Recognition of ribosomal protein uL22 by an antibody Fv

A proline, set in a loop just beyond a helix, was the landmark of this site on the bacterial large ribosomal subunit protein uL22. Nearby, the helix offered an arginine, an alanine and a glutamate.

Target sequence: MHAEARLRFYKGSAQKVRLVADTVRGHGIPRALSVLKLTHRRCAHDLEKLVRSAVANLEQKSPGIDAGKLVLKSIWVDQGPSLKRFRAASMGRVFPRLHKYCHVTVQVAEREE

Starting heavy and light variable domains: VH: QVQLVESGGGVVQPGRSLRLSCAASGFFFGFYYMHWVRQTTGKGLEWVAIISYDGNNKYYADSVKGRLTISRDNSKNTLYLQMNSLRVEDTALYYCARTLFGNPRYGRALYIWGQGTMVTVSS VL: DIQMTQSPSTLSASVGDRVTITCRASQSISDDLAWYQQKPGKAPNLLIYKASSLFSGVPSRFSGSGSGTEFTLTISSLQPDDFATYYCQQDYDLFTFGQGTRVEIK

A model of the two together, with the target as the first chain:
Amino acid sequence: MHAEARLRFYKGSAQKVRLVADTVRGHGIPRALSVLKLTHRRCAHDLEKLVRSAVANLEQKSPGIDAGKLVLKSIWVDQGPSLKRFRAASMGRVFPRLHKYCHVTVQVAEREE
Amino acid sequence: QVQLVESGGGVVQPGRSLRLSCAASGFFFGFYYMHWVRQTTGKGLEWVAIISYDGNNKYYADSVKGRLTISRDNSKNTLYLQMNSLRVEDTALYYCARTLFGNPRYGRALYIWGQGTMVTVSS
Amino acid sequence: DIQMTQSPSTLSASVGDRVTITCRASQSISDDLAWYQQKPGKAPNLLIYKASSLFSGVPSRFSGSGSGTEFTLTISSLQPDDFATYYCQQDYDLFTFGQGTRVEIK
């Protein structure tokens, strides 16, 4: 039994989000959520919400499942669009700024064996 | 084993305070909303309070607002009910209970219940 | 505050009987209703959530129906293990239990 959740068009670079995702891939859900809660990066909170959403999706499929026996089977980050944004400023020169987006997918499953 | 065990009940005089504890084991405590529910022979089941999985949101029945405070310590897998300014009508068997789903969007039915701890408020 | 009223308060029935318990809400609660069974000296057990969803491990003779303000719990063929007190509970706006229905042997 498995379920997934997606966070599409997350405002953040895929590279930075992957650094956090790598710290929790393959761990049990309680450990993964604990690691994310203690991680001092902006995206860790958003990934925590995403993991909780995937667990909730599995609970809806199988009410009464023990969330403590689930694993974070997969987490991956796809690069999304980069948008140029220009800031009007009194500094005399306008520099393009890239707003990077990515897509994060989480799969949770019952622990095998 | 999935288990909730309440403790801290007893006999107290009106106006006094009491703190109930609920020890959770066998499941991921920090994932679930938790409740206190009390029961008397005269009124049956009465909901008392709910607390979110992270402890940040708390709601109370009107009959206990300002007197009872729900809290939790996820590092100790323990739910608490601080009961102040106790009244005779607070006499009941107090249960802690865990929701069926971690996300309240899918409903807030109560799946896991403890056996309860008795609180008697009398002179 | 949403009031939940169960009827009847007490019901006498024989093994094999079809039993119906009604729960009324003082305002619409959509399908945000649960049913519990409680035996003397024990904590309540969840039977039905979201008005009609049978919880895992609950016998198929139990069913729930209704939405809005009127809900029913039905036991299609009463068994000896079903003599107990039954409570409905809304979770639409905070939480309110009905007063209970005691099902007794006739």

Structures and binding outcomes alike were computed, not measured. Numbering runs sequentially along each chain; antibody residues are marked heavy or light, and all others belong to the target. Each mutant was built on the current lead, initially the starting design.

(1) Heavy Phe101Ile + light Phe55Met replaced a CDR-H3 ring lying against Glu59 and Pro63, and a CDR-L2 ring that grazed Pro63 and Gly64. Relative to the current lead, the predicted interaction became weaker. No reliable pose emerged. Proline pairs well with aromatic faces, so removing both rings may have loosened this patch.

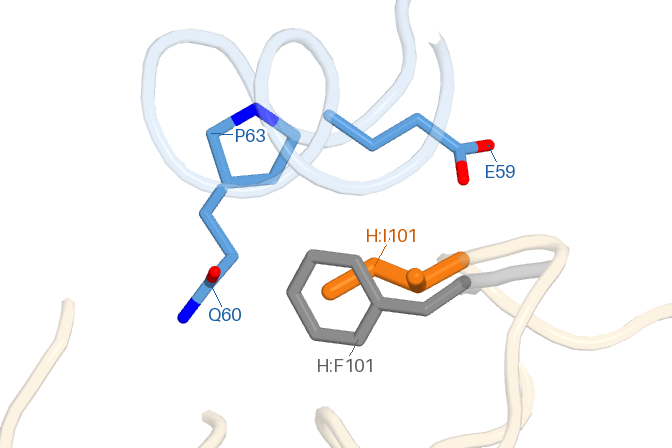
Heavy Phe101Ile beside Glu59, Gln60 and Pro63, with old side chains gray, new ones orange and target residues blue in all close-ups. The close-ups each come from a single predicted structure, whose polar contacts are dashed; the text goes by what most predictions agree on, which may be fewer bonds.

(2) Heavy Gly26Leu + heavy Tyr53Arg changed a CDR-H1 glycine that brushed Asp66 and a CDR-H2 tyrosine resting on Arg52. The predicted effect on binding was negative. The complex could not be placed with confidence. An aromatic ring can stack against arginine, whereas another positive charge might have repelled it.

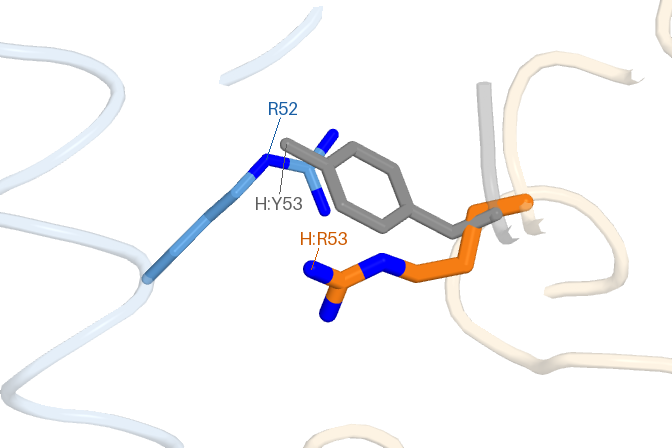
Heavy Tyr53Arg beside Arg52.

(3) Heavy Phe27Tyr + heavy Phe28Val altered neighbours in CDR-H1, the first barely reaching Asp66 and the second covering Pro30, Leu33 and Ala67. The pair weakened predicted binding. The pose was uncertain, but valine was plausibly too short to span that nonpolar patch.

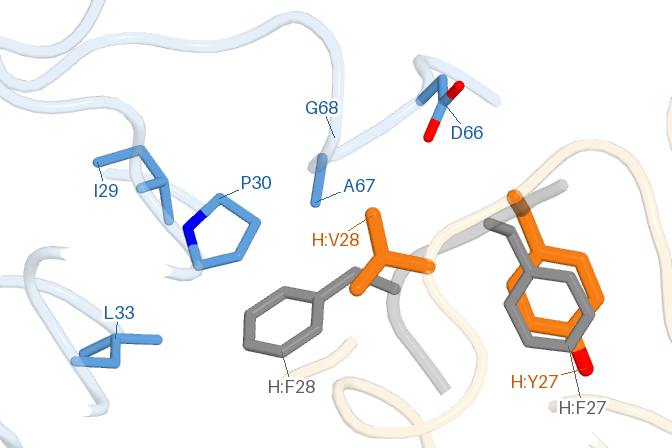
Heavy Phe27Tyr + heavy Phe28Val near Pro30, Leu33, Asp66 and Ala67.

(4) Heavy Leu100Phe + heavy Asn103Trp enlarged CDR-H3 residues that sat against Pro63 and Ala56, respectively. In terms of predicted binding, the mutant was inferior to the current lead. No dependable arrangement was found; the rings may have crowded a loop already close to the target.

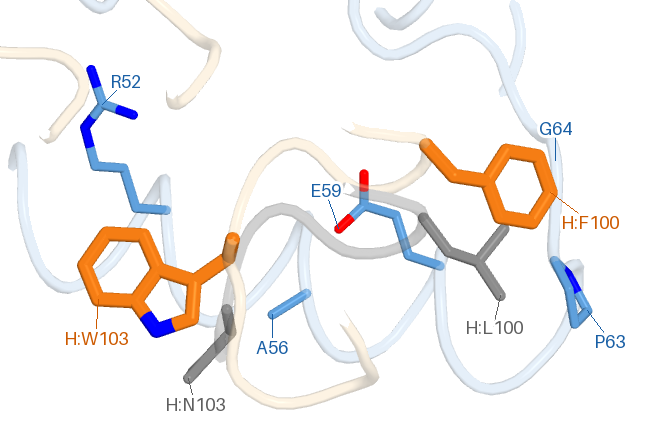
Heavy Leu100Phe + heavy Asn103Trp near Ala56, Glu59 and Pro63.

(5) Heavy Phe31Tyr + heavy Gly102Arg changed a CDR-H1 ring touching Arg52, Val55 and Ala67, and a CDR-H3 glycine whose backbone hydrogen-bonded to Glu59. Against the target, this form was predicted to perform worse than the current lead. Its placement was unresolved. Either a hydroxyl in nonpolar surroundings or a long side chain replacing glycine could have been responsible.

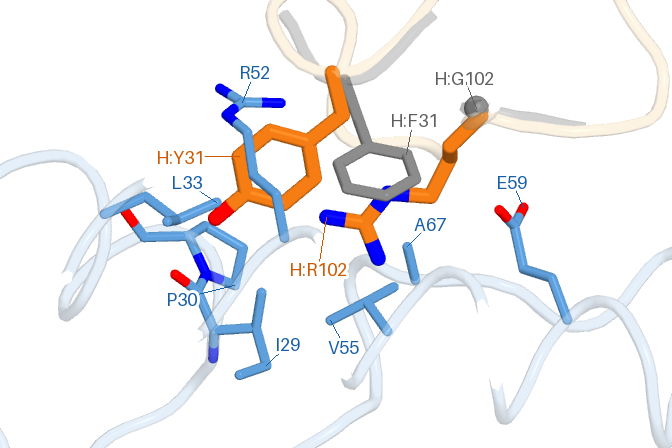
Heavy Phe31Tyr + heavy Gly102Arg, overlaid on the earlier pose, near Arg52, Val55, Glu59 and Ala67.

(6) Heavy Phe28Met + heavy Gly30Arg + heavy Tyr32Arg + heavy Tyr106Pro reached across the site. Heavy Phe28 had covered the Pro30 patch, the heavy Gly30 backbone had hydrogen-bonded to Arg52, and heavy Tyr32 to Glu59. Heavy Tyr106 had lain on Ala56 and Gln60 and hydrogen-bonded to Asn57. Put simply, the mutant was expected to hold the target less tightly. With no trustworthy pose and so many changes, no single cause could be assigned.

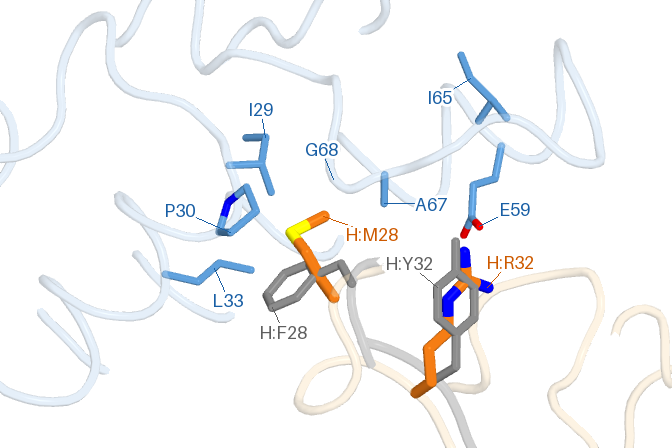
Heavy Phe28Met + heavy Tyr32Arg, overlaid on the earlier pose, near Pro30, Leu33, Glu59 and Ala67.

(7) Heavy Gly26Leu + heavy Phe101Ile + heavy Asn103Gln + light Tyr49Asp replaced residues that, in order, skimmed Asp66, lay against Glu59 and Pro63, touched Ala56, and met Pro63 from the framework. Relative to the current lead, the predicted interaction became much stronger, and all four mutations were carried forward.

Heavy Ile101 now packed against Ala56 and Glu59, and heavy Gln103 reached Arg52 as well as Ala56. Heavy Leu26 remained marginal, and light Asp49 made no lasting contact. Heavy Tyr32 gained a hydrogen bond to the Ala67 backbone, while heavy Phe31 left Arg52 and heavy Tyr106 lost its bond to Asn57. CDR-H3 may have fitted the helix better, though no mutation was isolated. Heavy Gly26Leu and heavy Phe101Ile had each appeared in a losing mutant, so context evidently mattered.

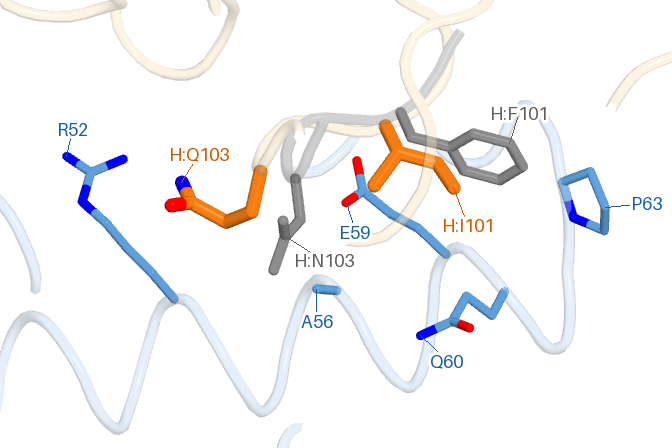
Heavy Phe101Ile + heavy Asn103Gln near Arg52, Ala56, Glu59 and Pro63.

(8) Light Asp49Phe + light Phe55Met changed an aspartate with no stable partner and a ring that by now rested on Pro63. The predicted effect on binding was positive, and this mutant became the current lead. Both new side chains met Pro63, and heavy Tyr32 added packing against Ala67. Nonpolar cover probably suited the proline better than a carboxylate did. Light Met55, part of the loss in mutant 1, was at least tolerated here.

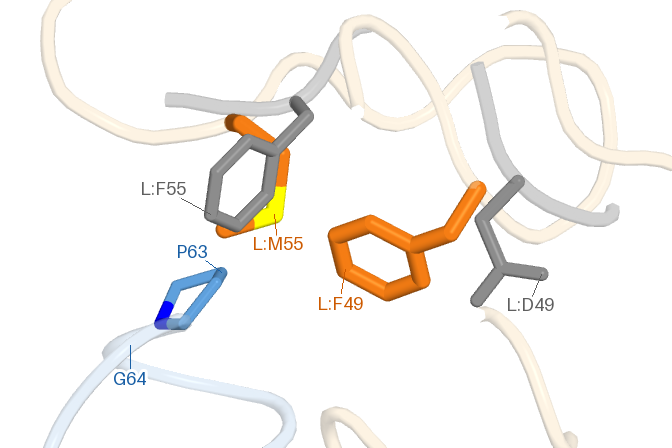
Light Asp49Phe + light Phe55Met beside Pro63 and Gly64.

(9) Heavy Gly30Ser + heavy Tyr111Phe altered a glycine that no longer held a steady contact and a CDR-H3 ring lying on Gly64. The pair improved predicted binding and was kept. Heavy Ser30 made no consistent contact, and heavy Phe111 stayed on Gly64, so the contacts did not explain the gain.

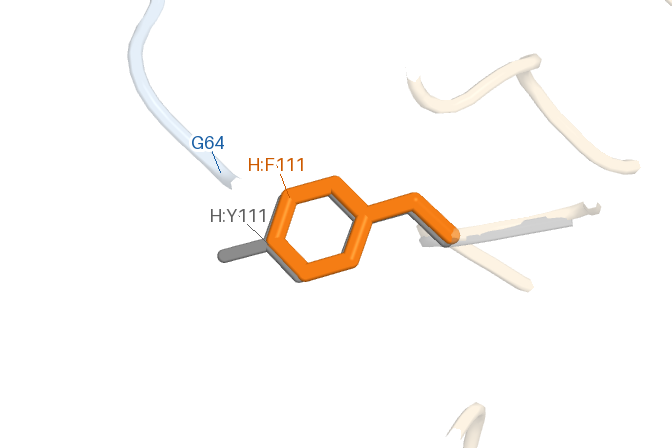
Heavy Tyr111Phe beside Gly64.

(10) Heavy Phe28Tyr + heavy Tyr53His + heavy Tyr106Phe + heavy Phe111Tyr exchanged one aromatic ring for another. Heavy Phe28 had covered Pro30, Ala67 and Gly68, its backbone hydrogen-bonded to Asp66. Heavy Tyr53 had touched Arg52, heavy Tyr106 Ala56 and Gln60, and heavy Phe111 Gly64. In terms of predicted binding, the mutant was inferior to the current lead.

Heavy Tyr28 kept its packing and added Leu33 but lacked the Asp66 bond, and heavy Phe106 drifted out of steady contact. Heavy His53 and heavy Tyr111 kept their partners. The losses presumably outweighed a new bond from the heavy Phe31 backbone to Arg52.

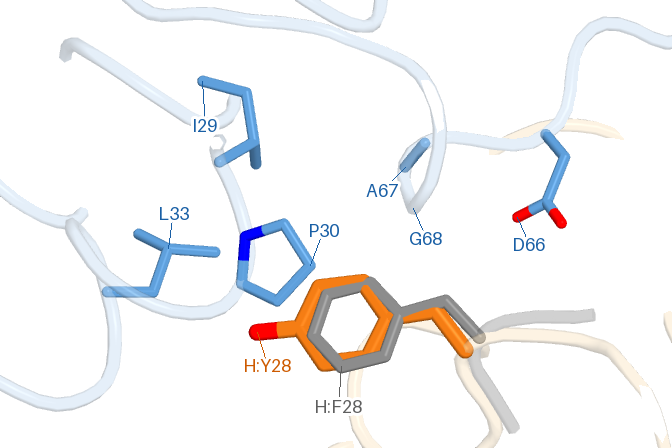
Heavy Phe28Tyr near Pro30, Leu33, Asp66, Ala67 and Gly68.

(11) Heavy Phe28Ile + light Ser56Tyr replaced the ring over Pro30, Ala67 and Gly68 and a CDR-L2 serine at the fringe of Pro63. Against the target, this form was predicted to perform far worse than the current lead. No convincing pose remained. A branched side chain may have been a poor substitute for the flat ring, although the added tyrosine could also have interfered.

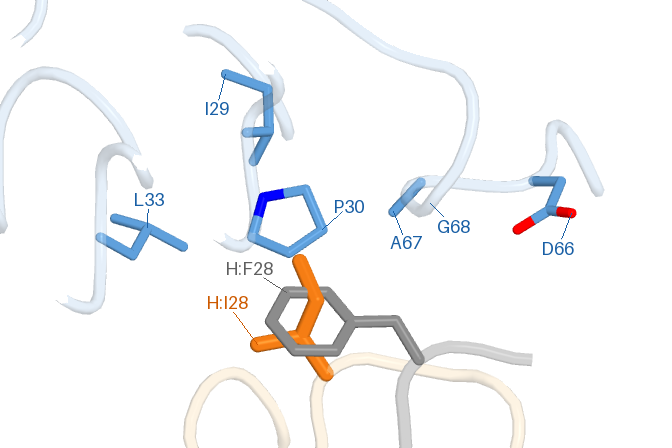
Heavy Phe28Ile near Pro30, Leu33, Ala67 and Gly68.

(12) Heavy Phe28Arg + heavy Tyr53Arg + heavy Ile101Leu + heavy Phe111Ser removed the rings on Pro30, Arg52 and Gly64, and reshaped the side chain against Ala56, Glu59 and Gln60. Put simply, the mutant was expected to grip far less tightly. The pose was indeterminate. Charged or polar groups had displaced much aromatic surface, a likely cost.

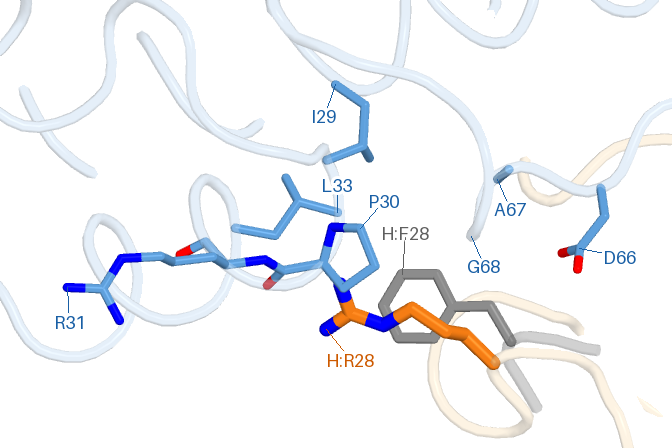
Heavy Phe28Arg, overlaid on the earlier pose, near Pro30, Arg31, Leu33 and Ala67.

(13) Heavy Phe28Met + heavy Tyr53Glu replaced the rings on the Pro30 patch and Arg52. Relative to the current lead, the predicted interaction became much weaker. The model settled on no firm pose. Glutamate could in principle pair with Arg52, but any such attraction apparently failed to offset the missing rings.

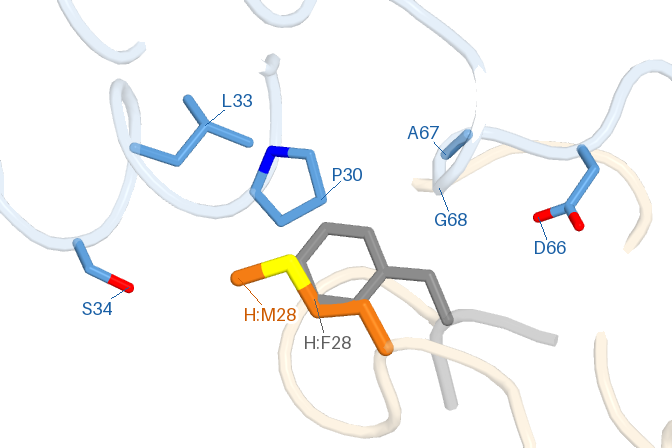
Heavy Phe28Met near Pro30, Leu33, Ala67 and Gly68.

(14) Heavy Leu100Phe + heavy Ile101Leu + heavy Tyr106Arg + heavy Phe111Leu remodelled CDR-H3, whose residues had touched Pro63, the helix from Ala56 to Gln60, and Gly64. The predicted effect on binding was strongly negative.

Heavy Phe100 moved from Pro63 to Glu59, and heavy Leu101 traded Gln60 for Val55 and gained a backbone bond to Glu59. Heavy Arg106 found no steady partner, and heavy Leu111 only grazed Gly64. Heavy Phe28 lost its hold on Asp66 and Ala67, and heavy Tyr32 its bond to Glu59, suggesting that the disturbance had spread to CDR-H1.

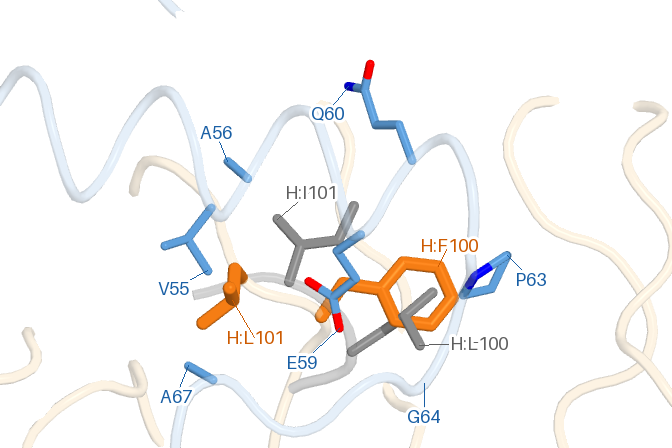
Heavy Leu100Phe + heavy Ile101Leu near Val55, Ala56, Glu59 and Pro63.

Mutant 9 was the best overall, with predicted binding far above the start and a moderately confident interface. It carried heavy Gly26Leu + Gly30Ser + Phe101Ile + Asn103Gln + Tyr111Phe and light Tyr49Phe + Phe55Met.

Final sequences: VH: QVQLVESGGGVVQPGRSLRLSCAASLFFFSFYYMHWVRQTTGKGLEWVAIISYDGNNKYYADSVKGRLTISRDNSKNTLYLQMNSLRVEDTALYYCARTLIGQPRYGRALFIWGQGTMVTVSS VL: DIQMTQSPSTLSASVGDRVTITCRASQSISDDLAWYQQKPGKAPNLLIFKASSLMSGVPSRFSGSGSGTEFTLTISSLQPDDFATYYCQQDYDLFTFGQGTRVEIK

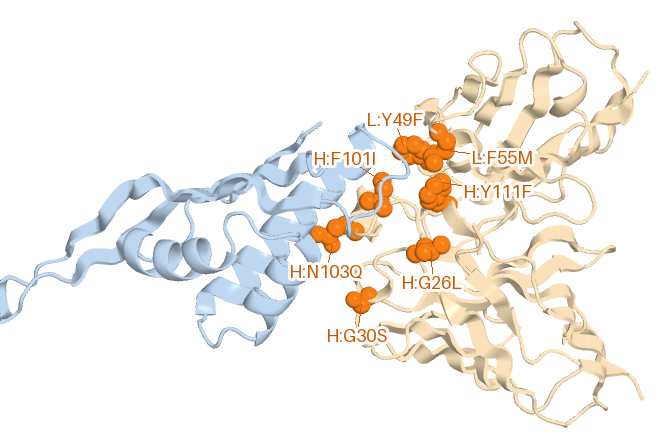
The final complex, with the target pale blue, the antibody pale orange and side chains differing from the start as orange spheres.

The predictions favored nonpolar cover for the target's loops: heavy Phe28 over Pro30, heavy Phe31 against Leu33, Val55 and Ala67, heavy Phe111 on Gly64, and heavy Leu100 with light Phe49 and light Met55 around Pro63. Along the helix they favored medium-sized heavy Ile101 and Gln103 at Ala56, heavy Tyr106 over Ala56 and Gln60, and heavy Tyr53 against Arg52. Hydrogen bonds ran from heavy Tyr32 and the heavy Gly102 backbone to Glu59, and from heavy Arg105 to Ser53.

They disfavored replacing heavy Phe28, Tyr53 or Tyr106, putting large rings at heavy 100 or 103, and introducing arginine at the contact positions tested. Because mutations always came in groups, these preferences remained inferences from combinations.